Side-chain swaps in a minibinder for a MafI family immunity protein

The target was a MafI family immunity protein from Burkholderiaceae.

Target sequence: MKIDQSHFDGIEQLLREVLNLLGGKISGRDRTDVVDYLDHGEYGIAYELLTFVLDNQQITRPPLLREAGKKMGMTD

Starting binder sequence: SEAEERARELRRILKEAMRSFRAYEAGEIPSLEELIERIDEVLSEASPEVREILEQMIARKLRLVLEREAARRQ

A model of the two together, with the target as the first chain:
Amino acid sequence: MKIDQSHFDGIEQLLREVLNLLGGKISGRDRTDVVDYLDHGEYGIAYELLTFVLDNQQITRPPLLREAGKKMGMTD
Amino acid sequence: SEAEERARELRRILKEAMRSFRAYEAGEIPSLEELIERIDEVLSEASPEVREILEQMIARKLRLVLEREAARRQ
């Protein structure tokens, strides 16, 4: 499957929006790491880290995060 | 807490693994075999719980690198 830039722009925007929705529910350290991965184009790693952080804190994954994972072909 | 310690460990080791991918892309790690060995070494430092999670997280990235290299070299 070929991946183009418009695909990644959509995923990046969704993940950044999820971070905004979460606000202070996640730590500054976790937020910084996810943002750093997004800044370096590591969208899969950013998604996986964010999912881990939420699960580790027992926070329900926002529907928007599930949408991002679906777009990347991740498990729903 | 245990959850905080697990997150700290995972974040630290994930950063080391991602540095290895960057070093490979920069030519500092000269081969895919050496990259894979480096990733295995980094993950071996993780507790079993954290290692299992990291392996899932990193597998997708590694597969993309391998597919890219296979397409390039044929």
């Amino acid at each position: 499957m070929k991946i183009d830039q418009s695909h990644f722009d959509g995923i990046e925007q969704l993940l950044r929006e999820v971070l905004n929705l979460l606000g202070g529910k996640i730590s500054g350290r976790d937020r910084t790491d996810v943002v750093d991965y997004l800044d370096h184009g590591e969208y899969g790693i950013a998604y996986e880290l964010l999912t881990f952080v939420l699960d580790n804190q027992q926070i329900t994954r926002p529907p928007l995060l599930r949408e991002a994972g679906k777009k990347m072909g991740m498990t729903d | 807490s245990e959850a905080e310690e697990r997150a700290r460990e995972l974040r630290r080791i994930l950063k080391e693994a991602m540095r290895s991918f960057r070093a490979y892309e920069a030519g500092e790690i000269p081969s895919l075999e050496e990259l894979i060995e480096r990733i295995d070494e980094v993950l071996s430092e993780a507790s079993p719980e954290v290692r299992e999670i990291l392996e899932q997280m990193i597998a997708r990235k590694l597969r993309l690198v391998l597919e890219r290299e296979a397409a390039r070299r044929q």

All structures and binding outcomes described here were computed, not measured.

The first mutant carried M18P and R22Q in helix 1 of the binder. In the model, it appeared far worse at binding than the starting design, which remained the reference. Binder M18 had rested against target Y37, E42 and I45, while R22 had grazed target Y37 and H40. The mutant could not be placed reliably. Proline lacks the backbone hydrogen that a helix needs, so a distorted helix was a plausible cause.

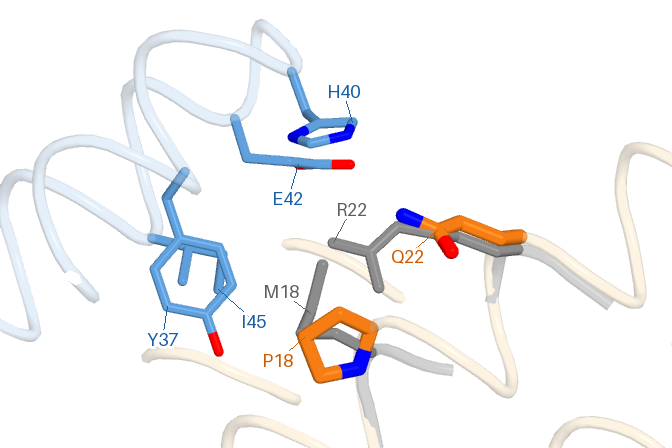
M18P and R22Q overlaid on the reference pose, with old side chains in gray, new ones in orange, and target Y37, H40, E42 and I45 in blue. The close-ups each come from a single predicted structure, whose polar contacts are dashed; the description keeps to bonds found in a majority of the models.

The predicted consequence of L10W with L14M, also in helix 1, was greatly weakened binding. Binder L10 had leaned on target F52, and L14 on target Y37, I45 and L49. Both replacements were hydrophobic, yet no convincing complex formed, which suggested that this nonpolar surface selected for shape as well as oiliness.

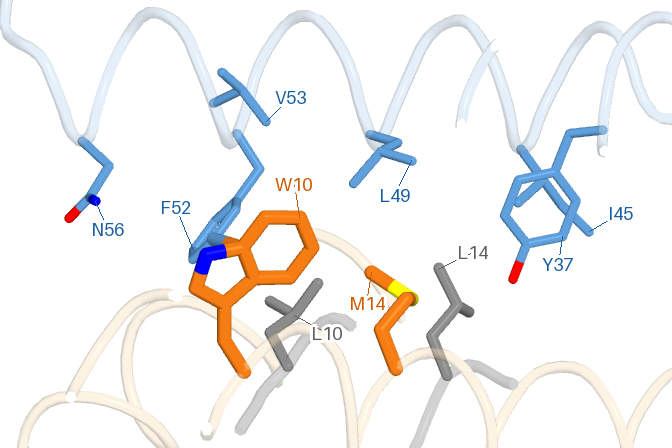
L10W and L14M with target Y37, I45, L49 and F52.

According to the prediction, A3K with R11F made the binder worse at holding the target. In helix 1, R11 had formed salt bridges with target D30 and D33, although it lay near the like charge of target R29. F11 still touched both aspartates and added target L49, F52 and V53, but could pair with no charge. K3 hydrogen-bonded to the backbone of target N56, replacing a backbone bond from A3, and binder R6 lost its bond to N56. The added nonpolar contact apparently did not repay the polar losses.

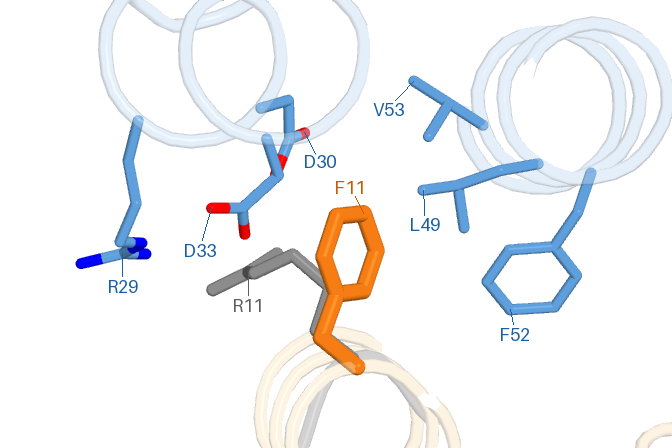
R11F with target R29, D30, D33, L49, F52 and V53.

The R6T and M57W swaps badly hurt modelled binding. R6 in helix 1 had hydrogen-bonded to target N56, and M57 in helix 3 had lain against target E48 and L49. The mutant had no dependable bound structure. Threonine may have been too short to reach, or tryptophan too bulky for the place of a flexible methionine.

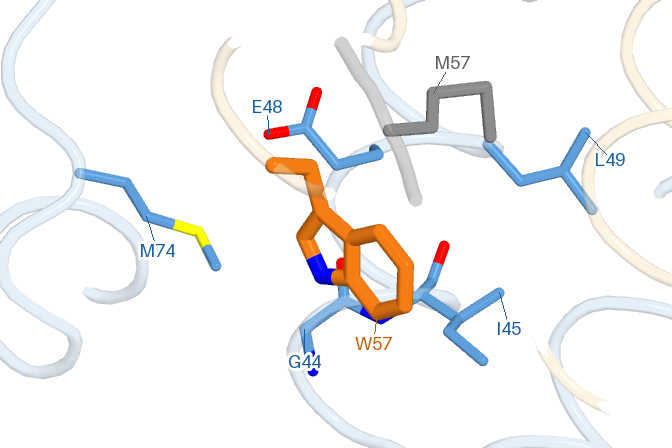
M57W with target I45, E48, L49 and M74.

After Q56K and K61E in helix 3, the binder showed about the same predicted affinity as the reference, and neither swap was kept. Q56 had only brushed target E48, and K56 found no lasting partner. K61 had formed a salt bridge with target E42, whereas E61 lay against target I45. Meanwhile binder R22 gained salt bridges with target D36 and E42 and a contact with H40, which may have offset the lost pair.

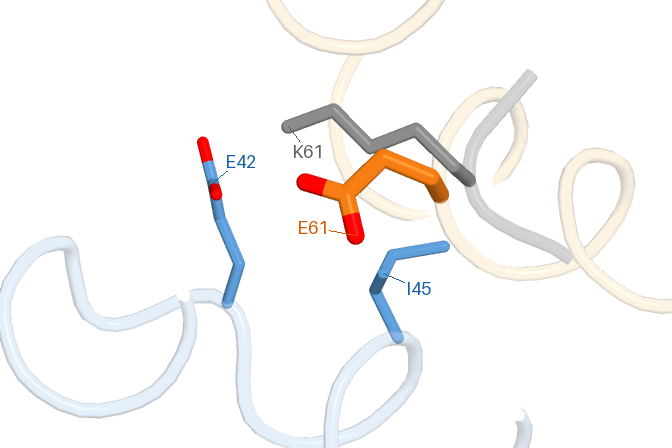
K61E with target E42 and I45.

Another mutant combined R6H and L14F in helix 1. The computed outcome was a steep decline in binding. The swaps replaced the arginine bonded to target N56 and the leucine seated among target Y37, I45 and L49, and no clear binding mode emerged. A rigid ring may have crowded the leucine's site, although its effect could not be separated from that of R6H.

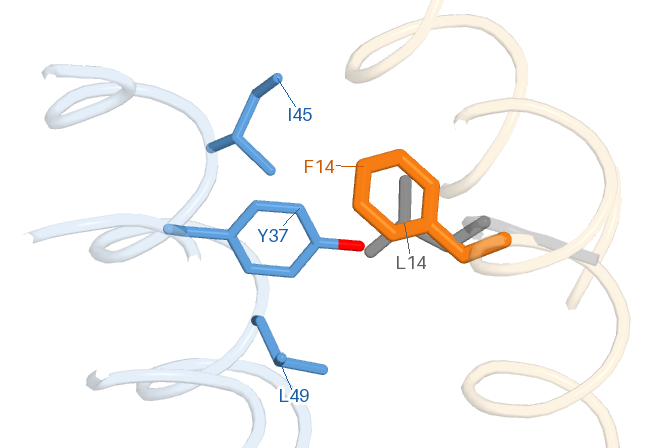
L14F with target Y37, I45 and L49.

In the model, A3Y with R11E appeared to leave the binder far worse at binding. A3 had made a backbone hydrogen bond with target N56, and R11 had paired with target D30 and D33. The mutant's position was uncertain, but a glutamate facing those two aspartates would be expected to turn attraction into repulsion.

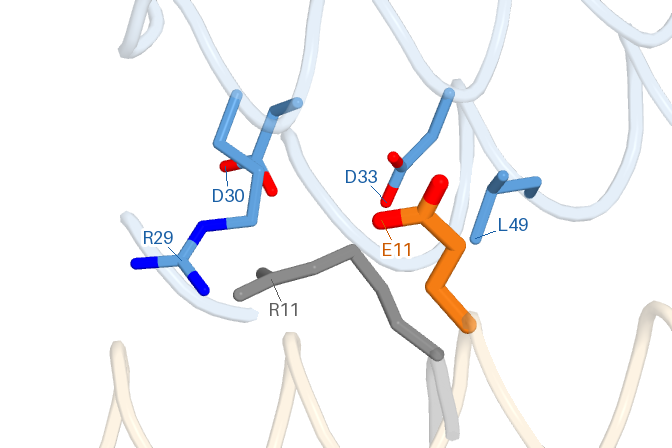
R11E with target R29, D30, D33 and L49.

The consequence of Q56S with K61P was much weaker predicted binding. Binder Q56 had scarcely reached target E48, but K61 had held a salt bridge with target E42. No trustworthy complex was obtained. Since K61E had given up that bridge without overall harm, disruption of helix 3 by proline seemed the likelier explanation.

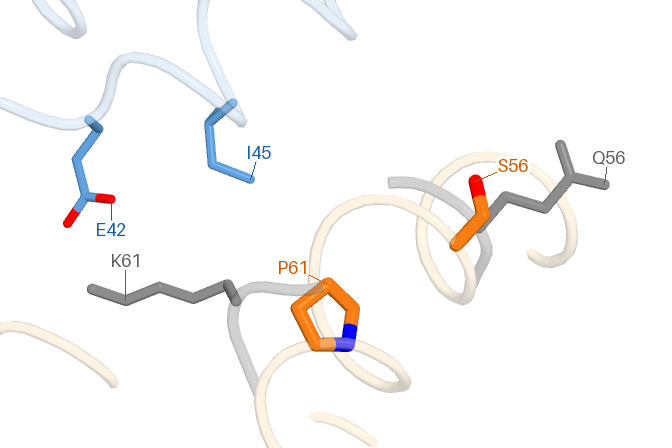
K61P and Q56S overlaid on the reference pose, with target E42 and I45.

According to the prediction, K15M with Q56P made the binder far worse at holding the target. Methionine removed the charge with which K15, in helix 1, had paired with target D33, and proline entered helix 3 at a position that hardly met target E48. The model did not settle on a bound arrangement. The lost salt bridge, a damaged helix or both could have been responsible.

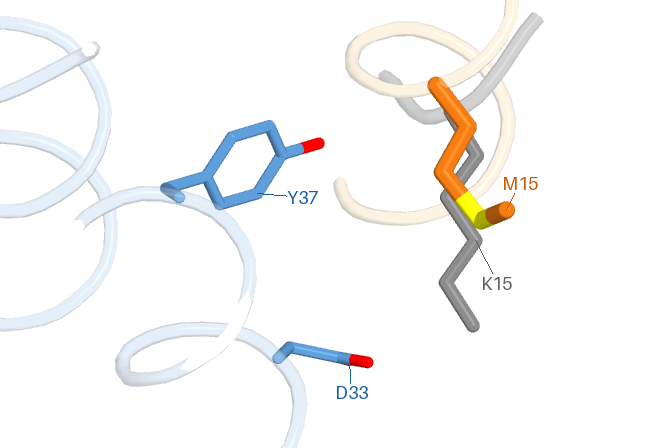
K15M with target D33 and Y37.

The R11K and K61E swaps together helped predicted binding, and this mutant became the reference. K11 kept a salt bridge with target D30, while giving up arginine's contact with target D33 and its closeness to the positive target R29. E61 again exchanged target E42 for I45, and binder R22 again engaged target D36, H40 and E42. The gain came despite the loss of the bonds from A3 and R6 to target N56 and of the contact between binder I53 and target F52. Less repulsion near R29 and a better-placed R22 offered a reasonable explanation, but neither swap was tested alone.

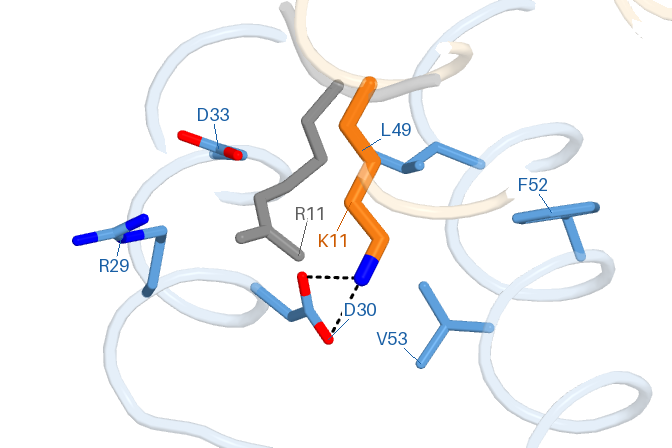
R11K with target R29, D30, D33 and L49.

After K11Q and R60A, the binder's computed affinity was roughly level with that of the new reference, which was retained. Q11 lost the salt bridge with target D30 and touched target L49 instead. In helix 3, A60 sat against target M74, which R60 had only skimmed. Binder E61 gained contact with target E42 and hydrogen bonds to the backbone of target G44 and I45. A loss on one helix may have cancelled a gain on the other.

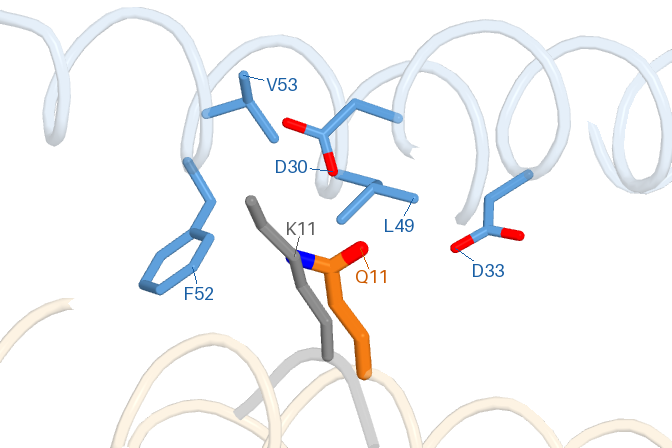
K11Q with target D30, D33 and L49.

K15F and R22A were then introduced in helix 1. The outcome was a sharp fall in predicted binding. K15 had paired with target D33, and R22 had bridged target D36 and E42 while lying against H40. The mutant could not be docked with any certainty, probably because two positive charges had been removed opposite an acidic stretch of the target.

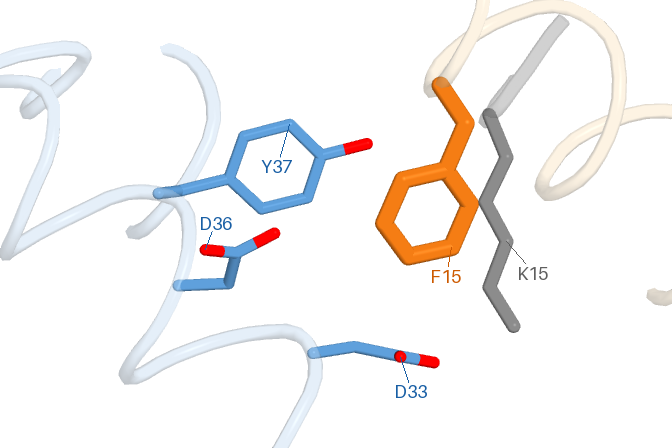
K15F with target D33, D36 and Y37.

In the model, A7R with E61K appeared to leave the binder worse at binding. A7 in helix 1 had touched target F52. R7 kept that contact, reached target V53, hydrogen-bonded to target N56 and paired with target D30. K61 recovered its salt bridge with target E42, and binder A3 and K11 also gained contacts. Binder R22, however, lost its bridge to target D36 and its packing against H40 and E42. K61 may have competed with R22 for E42, and the many new contacts did not add up to a better design.

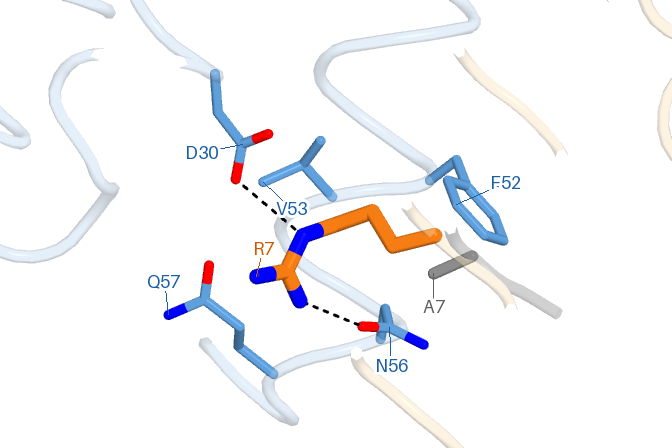
A7R with target D30, F52, V53 and N56.

The modelled consequence of K15R with R22Q was weakened binding. R15 preserved the salt bridge with target D33 but brought its charge near target R29. Q22 still lay against target H40 and E42 and hydrogen-bonded to the latter, yet a neutral amide could not reproduce the salt bridges with target D36 and E42. These electrostatic costs presumably outweighed gains in helix 3, where E61 bonded to the backbone of target G44 and I45, and L64 met target M72.

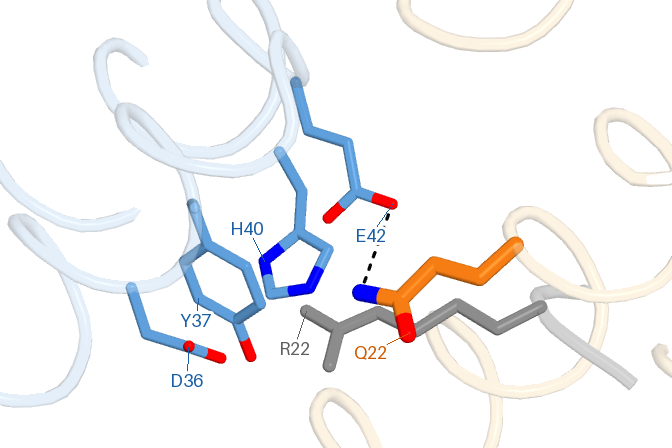
R22Q with target D36, Y37, H40 and E42.

According to the prediction, A3R with R60A made the binder better at holding the target, and both swaps were carried into a new reference. R3 lay against target N56, which A3 had by then barely reached. A60 fitted against target E48 and M74, and E61 gained contact with target E42 and hydrogen bonds to the backbone of target G44 and I45. The same E61 contacts had accompanied R60A before, suggesting that a small residue let helix 3 seat more closely. The share due to each swap remained unknown.

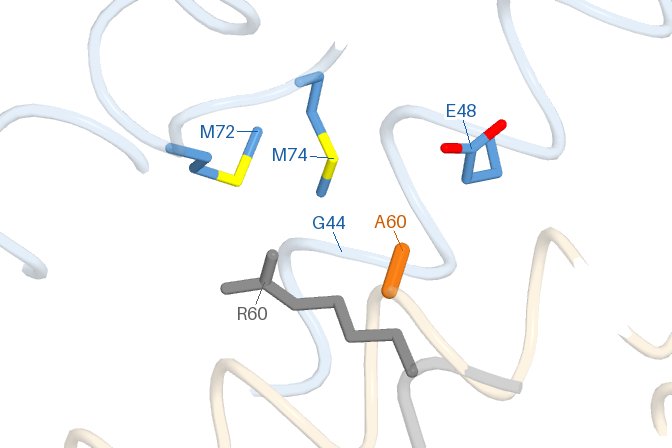
R60A with target G44, E48, M72 and M74.

The K15Y and M18W swaps severely hurt predicted binding. Binder K15 had supplied the salt bridge with target D33, and M18 had nestled among target Y37, E42 and I45. No credible bound structure remained. Two large rings a helical turn apart may have crowded this surface, besides costing a charge pair.

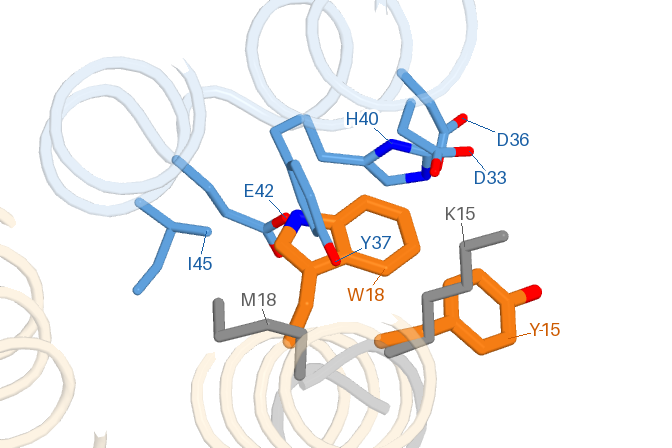
M18W and K15Y overlaid on the reference pose, with target D33, Y37, E42 and I45.

After K11R and M18A, the binder showed a loss in predicted affinity relative to the reference. R11 paired with target D30 just as K11 had. A18 reached only target Y37, losing E42 and I45. Binder L14 also came away from target Y37, and L64 from target M72, while binder K15, F21 and Q56 made new contacts with target Y37, I45 and M74, respectively. An underfilled site at position 18 was a likely cause, though the return to arginine may have contributed.

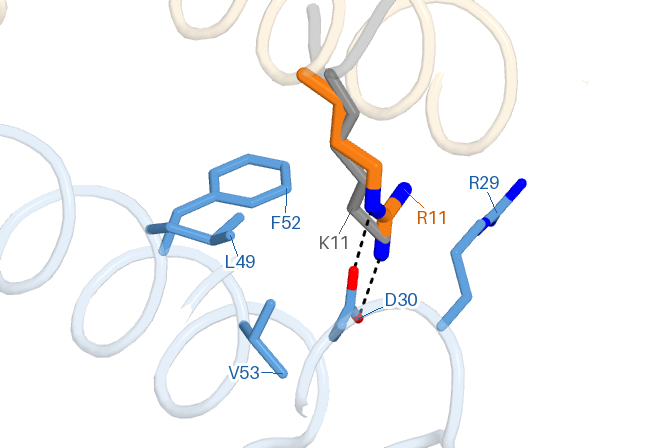
K11R with target R29, D30, L49 and F52.

A further mutant carried Q56K and A71L in helix 3. Computed binding was essentially unchanged, and the reference stood. Neither glutamine nor lysine at binder position 56 held a steady contact, and L71 touched target D4 where A71 had touched target I3. Both positions seemed to lie at the margin of the interface.

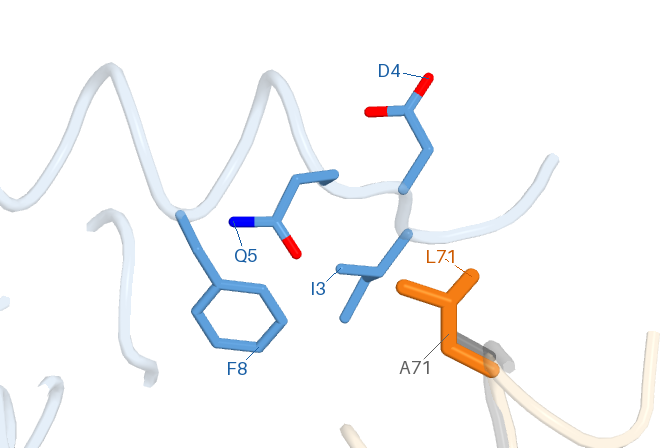
A71L with target I3, D4, Q5 and F8.

The best design overall carried A3R, R11K, R60A and K61E. It was predicted to bind better than the starting design, and its interface was modelled with confidence.

Final binder sequence: SEREERARELKRILKEAMRSFRAYEAGEIPSLEELIERIDEVLSEASPEVREILEQMIAAELRLVLEREAARRQ

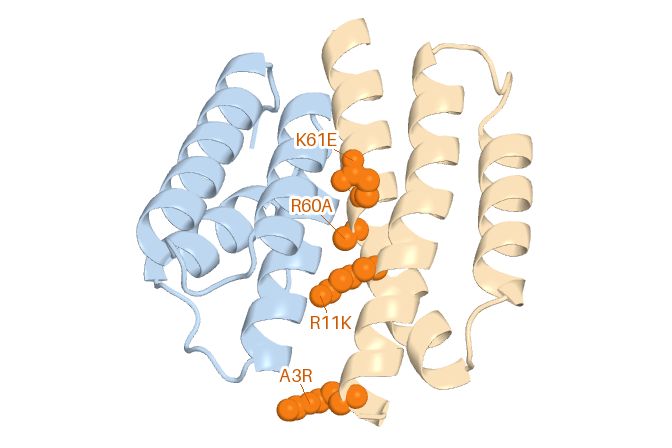
The whole final complex, with the target in pale blue, the binder in pale orange and the side chains from A3R, R11K, R60A and K61E as orange spheres.

The predictions favored a binder whose helix 1 combined moderately sized nonpolar side chains with positive charges. Binder A7 and L10 covered target F52, while L14 and M18 covered target Y37 and I45. Alongside them, K11 paired with target D30, K15 with target D33, and R22 with target D36 and E42, and R3 rested on target N56.

On helix 3, the favored combination was a small residue at position 60, against target E48 and M74, and a glutamate at 61, able to accept hydrogen bonds from the backbone of target G44 and I45. Binder I53 and M57 added packing against target F52 and E48. Binder R63 and L64 met target M72, and R68 met target F8 and G41, though these three were never varied.

Because the swaps came in pairs, the cautions were inferences. The predictions disfavored proline within either helix, aromatic replacements at binder positions 10, 14, 18 and 57, alanine at 18, an acidic or aromatic residue at 11, and loss of positive charge at 15 or 22. They favored matched charge and fitting size over simply adding contacts.